# A nanobody against a bacterial FCP1 homology domain-containing protein

Our target is a bacterial FCP1 homology domain-containing protein: MDKKPRRHPELDSGSSIDSRFRGNDSKEGMTKPTVLLDVDNTIFDREAVRKIEGKLIDANYGNGAGRRFRQIIEEVRKDVGWGDIKEASIRFARERGSSDYASALAVFLELPFSQYWRPHAKELVEYLAANFNLIIFSDGDDTFQKEKIEKLGLYKKAREVIISRSKIELFFGFSKKYHGKLIIIDDRPKVIEEAKRLLGNVITIWIKHGRHAQGYERVNADLETTDLKEVVQYLKSNHSKDY

Our starting nanobody, numbered sequentially along the chain: EVQLVESGGGLVQAGDSLRLSCTASGRTSSIFATAWFRQAPGKEREFVSVIIAFLGKTDYADSVRGRFSISADSAKNTVYLQMNSLKPEDTAVYYCAVSLVLSKDSLSRPDVYDHWGQGTQVTVSS

Every structure and binding outcome here comes from computation, and none has been measured.

## The phenylalanines of CDR1 and CDR2

We begin in the binder's CDR1, changing phenylalanine 32 to leucine. The ring rests against the target's Lys146 and Ile163. This variant ranks far worse than the starting design, which remains our template, the design we build on. No reliable binding pose emerges. Leucine is still hydrophobic, so the likely problem is shape: it may not fill the space a broad, flat ring does.

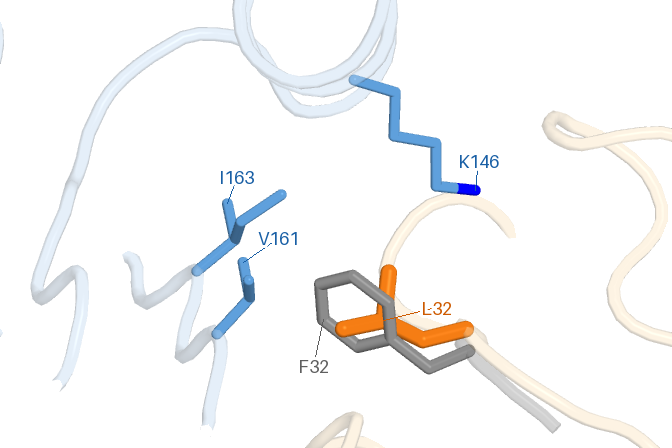
Phenylalanine 32 to leucine near Lys146, Val161 and Ile163, with the old side chain gray, the new one orange and target residues blue. In every panel, a dashed line is a polar contact in that particular model; the discussion ignores those that don't recur across predictions.

The second trial pairs phenylalanine 54 to arginine with arginine 109 to tyrosine. Phe54, in CDR2, also leans on the target's Lys146, while Arg109, in CDR3, only grazes Pro9 and Asn24. The pair is predicted to bind far worse, and we drop it. Its placement on the target is uncertain. An arginine beside Lys146 could be repelled, but either mutation might be responsible.

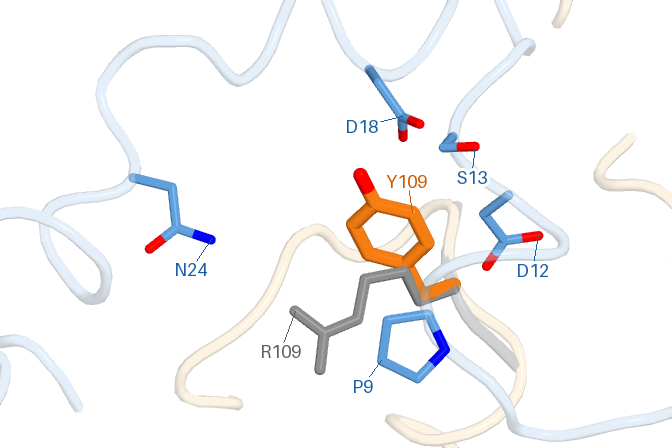
Arginine 109 to tyrosine, overlaid on the template's pose near the target's Pro9, Asp12 and Asn24.

## Charges around the interface

Now take aspartate 105 to asparagine, in CDR3. The aspartate sits near the target's Glu160, another negative charge. The mutation scores far below the template and leaves no dependable pose. Removing a repulsion ought to help, so the contacts don't explain this result.

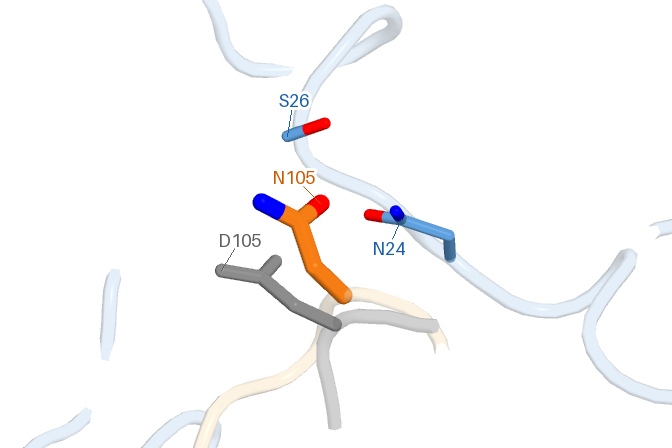
Aspartate 105 to asparagine, overlaid on the template's pose near the target's Asn24 and Ser26.

Trial four combines arginine 27 to proline with phenylalanine 54 to glutamate. CDR1's Arg27 forms a salt bridge with the target's Asp142 and lies against Arg165, despite their shared charge. Phe54 is our ring on Lys146. Together, the mutations are expected to reduce affinity sharply, so the template stays. The complex cannot be modelled with confidence. We have given up both a salt bridge and an aromatic contact, and proline may also distort the loop, but we cannot separate these effects.

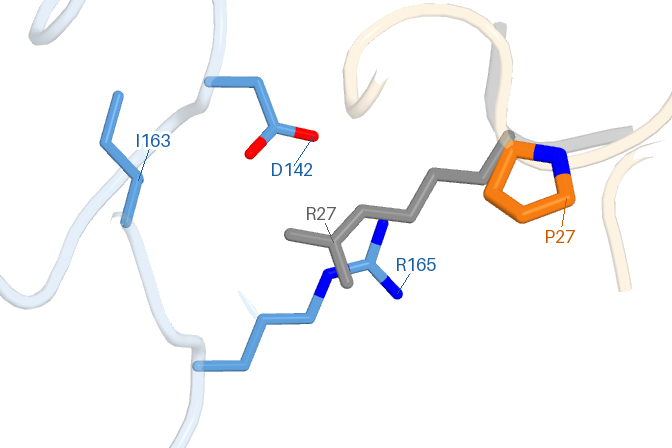
Arginine 27 to proline, overlaid on the template's pose near the target's Asp142, Ile163 and Arg165.

Next comes leucine 107 to lysine, at a CDR3 position with no consistent target contact. This design ranks better and becomes the template. The pose shifts, yet the lysine finds no lasting partner either. It may influence how the loop sits, although no direct contact accounts for the gain.

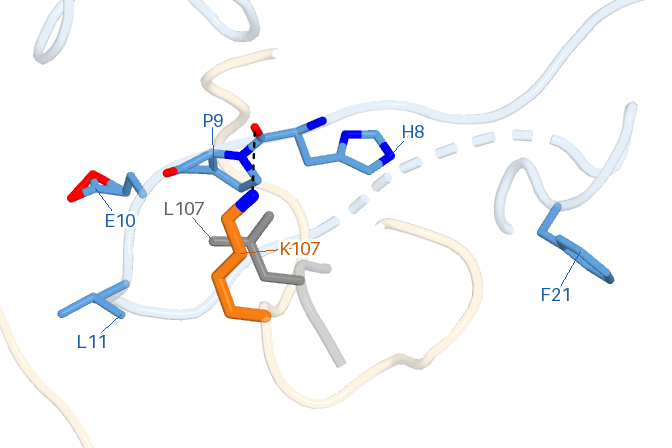
Leucine 107 to lysine, with the target's Pro9, Glu10, Leu11 and Phe21.

With Lys107 in place, we change aspartate 111 to tyrosine. This CDR3 aspartate just brushes the target's Ile17. The variant scores far below the template, and its pose is unresolved. So light a contact offers little explanation; perhaps the aspartate supports the loop's shape, or the ring is too bulky here.

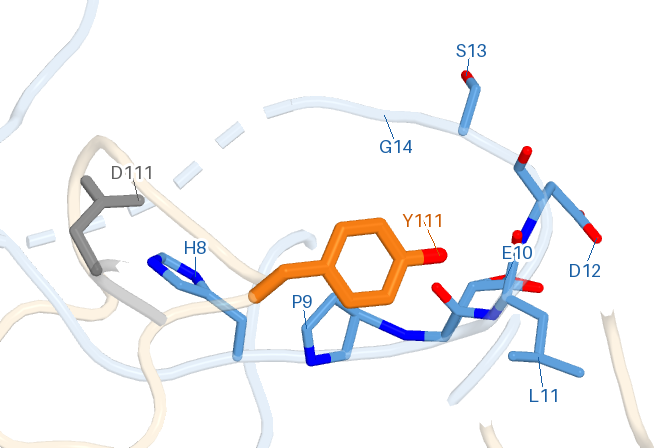
Aspartate 111 to tyrosine, overlaid on the template's pose near the target's stretch from His8 to Gly14.

## Small polar residues in the loops

In trial seven we make two mutations, serine 30 to tyrosine and threonine 58 to isoleucine. Ser30, in CDR1, lightly touches the target's Asp142 and Lys146, and Thr58, in CDR2, has no regular partner. Predicted binding is far worse, so neither is kept. No convincing pose is found. Tyrosine might crowd CDR1 against the target, though the isoleucine could contribute too.

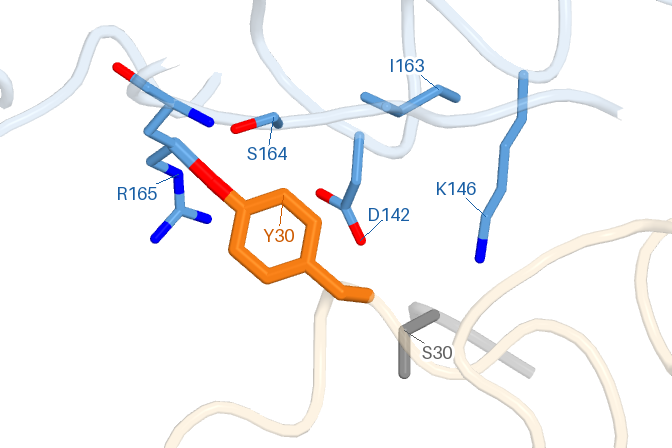
Serine 30 to tyrosine, with the target's Asp142, Lys146 and Arg165.

What about serine 99 to aspartate? This serine lies near the start of CDR3 and makes no persistent contact with the target. The mutation is expected to reduce affinity greatly, and we set it aside. We get no trustworthy pose, and no lost contact explains why. A charge at the loop's base may disturb its conformation.

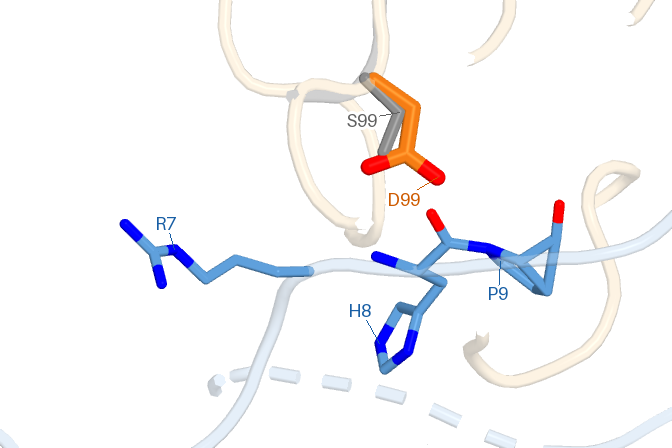
Serine 99 to aspartate, overlaid on the template's pose near the target's Arg7, His8 and Pro9.

## CDR3 along the target's strand

We return to aspartate 105 to asparagine, now on the Lys107 template. Here the aspartate, still close to the target's Glu160, also forms a salt bridge with Arg159. The variant ranks far worse, again without a settled pose. It is tempting to blame the lost bridge, but this mutation fared just as poorly when there was no bridge to lose. A role in organizing CDR3 would fit both trials.

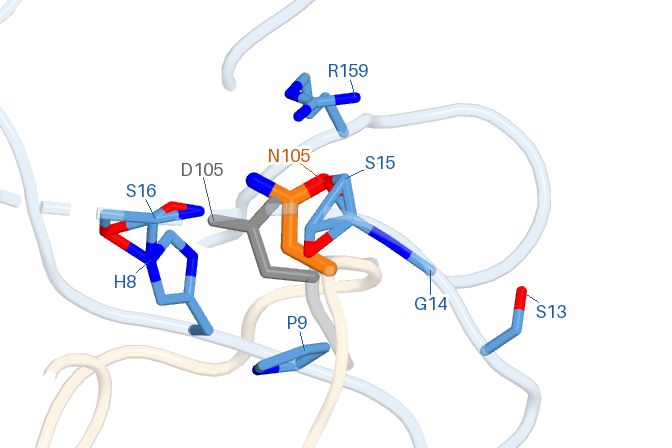
Aspartate 105 to asparagine, overlaid on the template's pose near the target's Ser15, Ser16 and Arg159.

Trial ten brings together leucine 102 to phenylalanine and serine 106 to arginine. Leu102 nestles against the target's Tyr155 and Val161, and its backbone hydrogen-bonds to that of Val161, in a strand. Ser106 has no stable contact. The pair scores far above the template, and we carry both forward.

Phe102 keeps the leucine's contacts, while Arg106 ends up near the target's similarly charged Arg159. As the pose shifts, the binder's Phe32 and Phe54 both reach Tyr155. Meanwhile, its Lys104 loses a hydrogen bond to the Lys156 backbone and its contact with Ala158, and the bridge from Asp105 to Arg159 disappears. A cluster of rings around Tyr155 plausibly outweighs those losses, though this trial cannot divide the credit between the mutations.

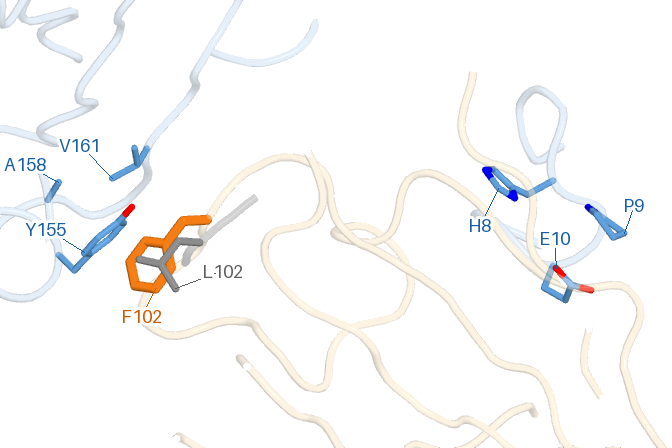
Leucine 102 to phenylalanine, with the target's Tyr155, Ala158 and Val161.

## Around Tyr155 and Arg159

On this template we try phenylalanine 54 to tryptophan. The phenylalanine now touches both Lys146 and Tyr155 of the target. Tryptophan is predicted to bind worse, so phenylalanine stays. In the shifted pose, the larger ring keeps Lys146 but trades Tyr155 for Glu150. It probably fits the aromatic cluster less well.

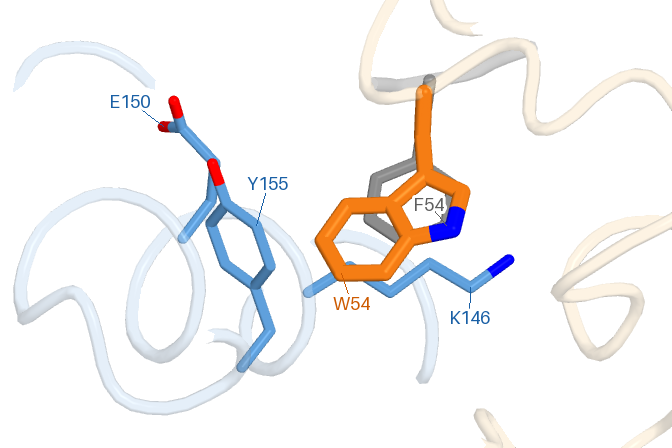
Phenylalanine 54 to tryptophan, with the target's Lys146, Glu150 and Tyr155.

Then we change arginine 106 to leucine along with aspartate 114 to glutamate. Arg106 lies near the target's Arg159, and CDR3's Asp114 has no sustained contact. The design ranks about level with the template, which we retain.

Neither new side chain engages the target consistently. The pose adjusts so that the binder's Phe102 and Ser103 meet Glu160 in place of Val101, and Lys104 regains its hydrogen bond to the Lys156 backbone. Arginine thus seems dispensable at 106. That points toward Phe102 as the source of the earlier gain, although we never see it tested alone.

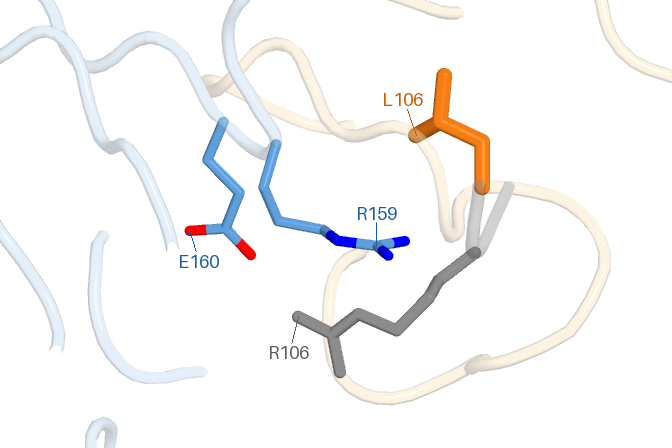
Arginine 106 to leucine, with the target's Arg159 and Glu160.

## CDR1 at Asp142

Back in CDR1, consider serine 30 to aspartate. In the current template, this serine has a hydrogen bond to the target's Asp142 involving the backbone. The mutation ranks far worse and is discarded. The new aspartate sits near Asp142, the pose moves, and the binder loses both Arg27's salt bridge and Ser29's packing there. Repulsion between the carboxylates probably dislodges the loop.

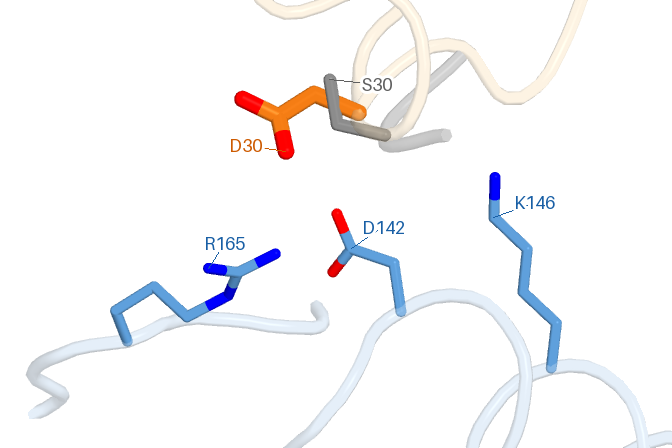
Serine 30 to aspartate, with the target's Asp142, Lys146 and Arg165.

Trial fourteen couples arginine 27 to tyrosine with serine 30 to isoleucine. Both original residues engage the target's Asp142, and Arg27 also lies along Arg165. We see a score far below the template's, and keep neither mutation. The pose is ill-defined. Tyrosine cannot form the salt bridge and isoleucine adds bulk to a polar site, so either could be the cause.

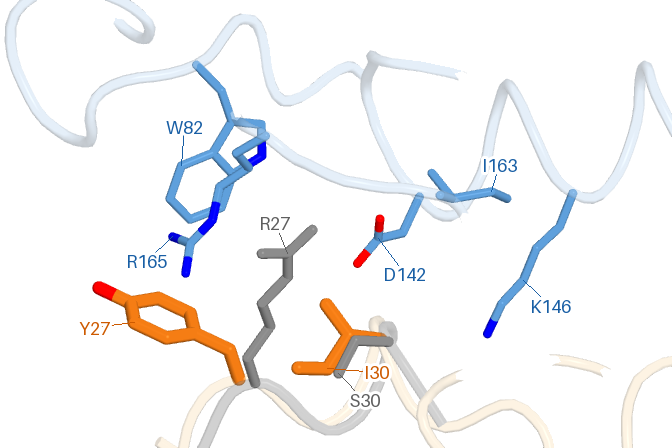
Arginine 27 to tyrosine and serine 30 to isoleucine, with the target's Trp82, Asp142, Lys146 and Arg165.

## What this target wants

The best design overall comes from trial ten and carries leucine 102 to phenylalanine, serine 106 to arginine and leucine 107 to lysine. It is predicted to bind far better than the start, with a confidently modelled interface.

Its sequence is: EVQLVESGGGLVQAGDSLRLSCTASGRTSSIFATAWFRQAPGKEREFVSVIIAFLGKTDYADSVRGRFSISADSAKNTVYLQMNSLKPEDTAVYYCAVSLVFSKDRKSRPDVYDHWGQGTQVTVSS

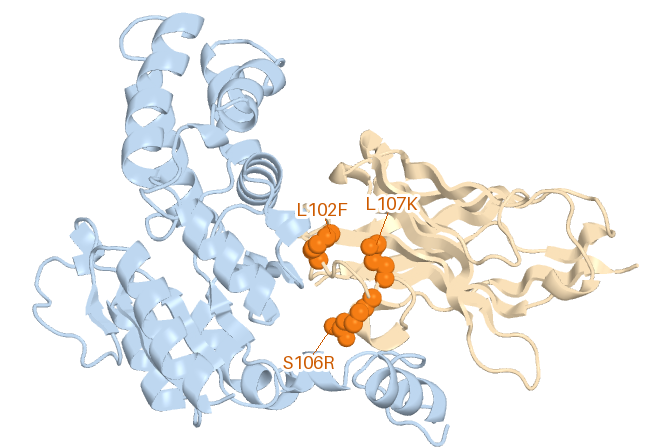
The final complex, with the target pale blue, the binder pale orange and side chains that differ from the start as orange spheres.

The predictions favor a hydrophobic core of phenylalanines at binder positions 32, 54 and 102, gathered around the target's Tyr155 and flanked by Leu55. Size matters: leucine at 32 and tryptophan at 54 both rank worse.

In CDR1, they favor a positive Arg27 and small, polar serines at 29 and 30 facing the target's Asp142. Avoid negative charge at 30, and probably bulk too.

In CDR3, the favored design pairs the backbones of Phe102 and Lys104 with the target's Val161 and Arg159, while Arg109 meets Phe21 and forms a salt bridge with Asp25. Position 106 looks tolerant, and lysine is preferred to leucine at 107. Finally, the predictions favor keeping Ser99, Asp105 and Asp111: even where a residue has little contact with the target, replacing it can be costly.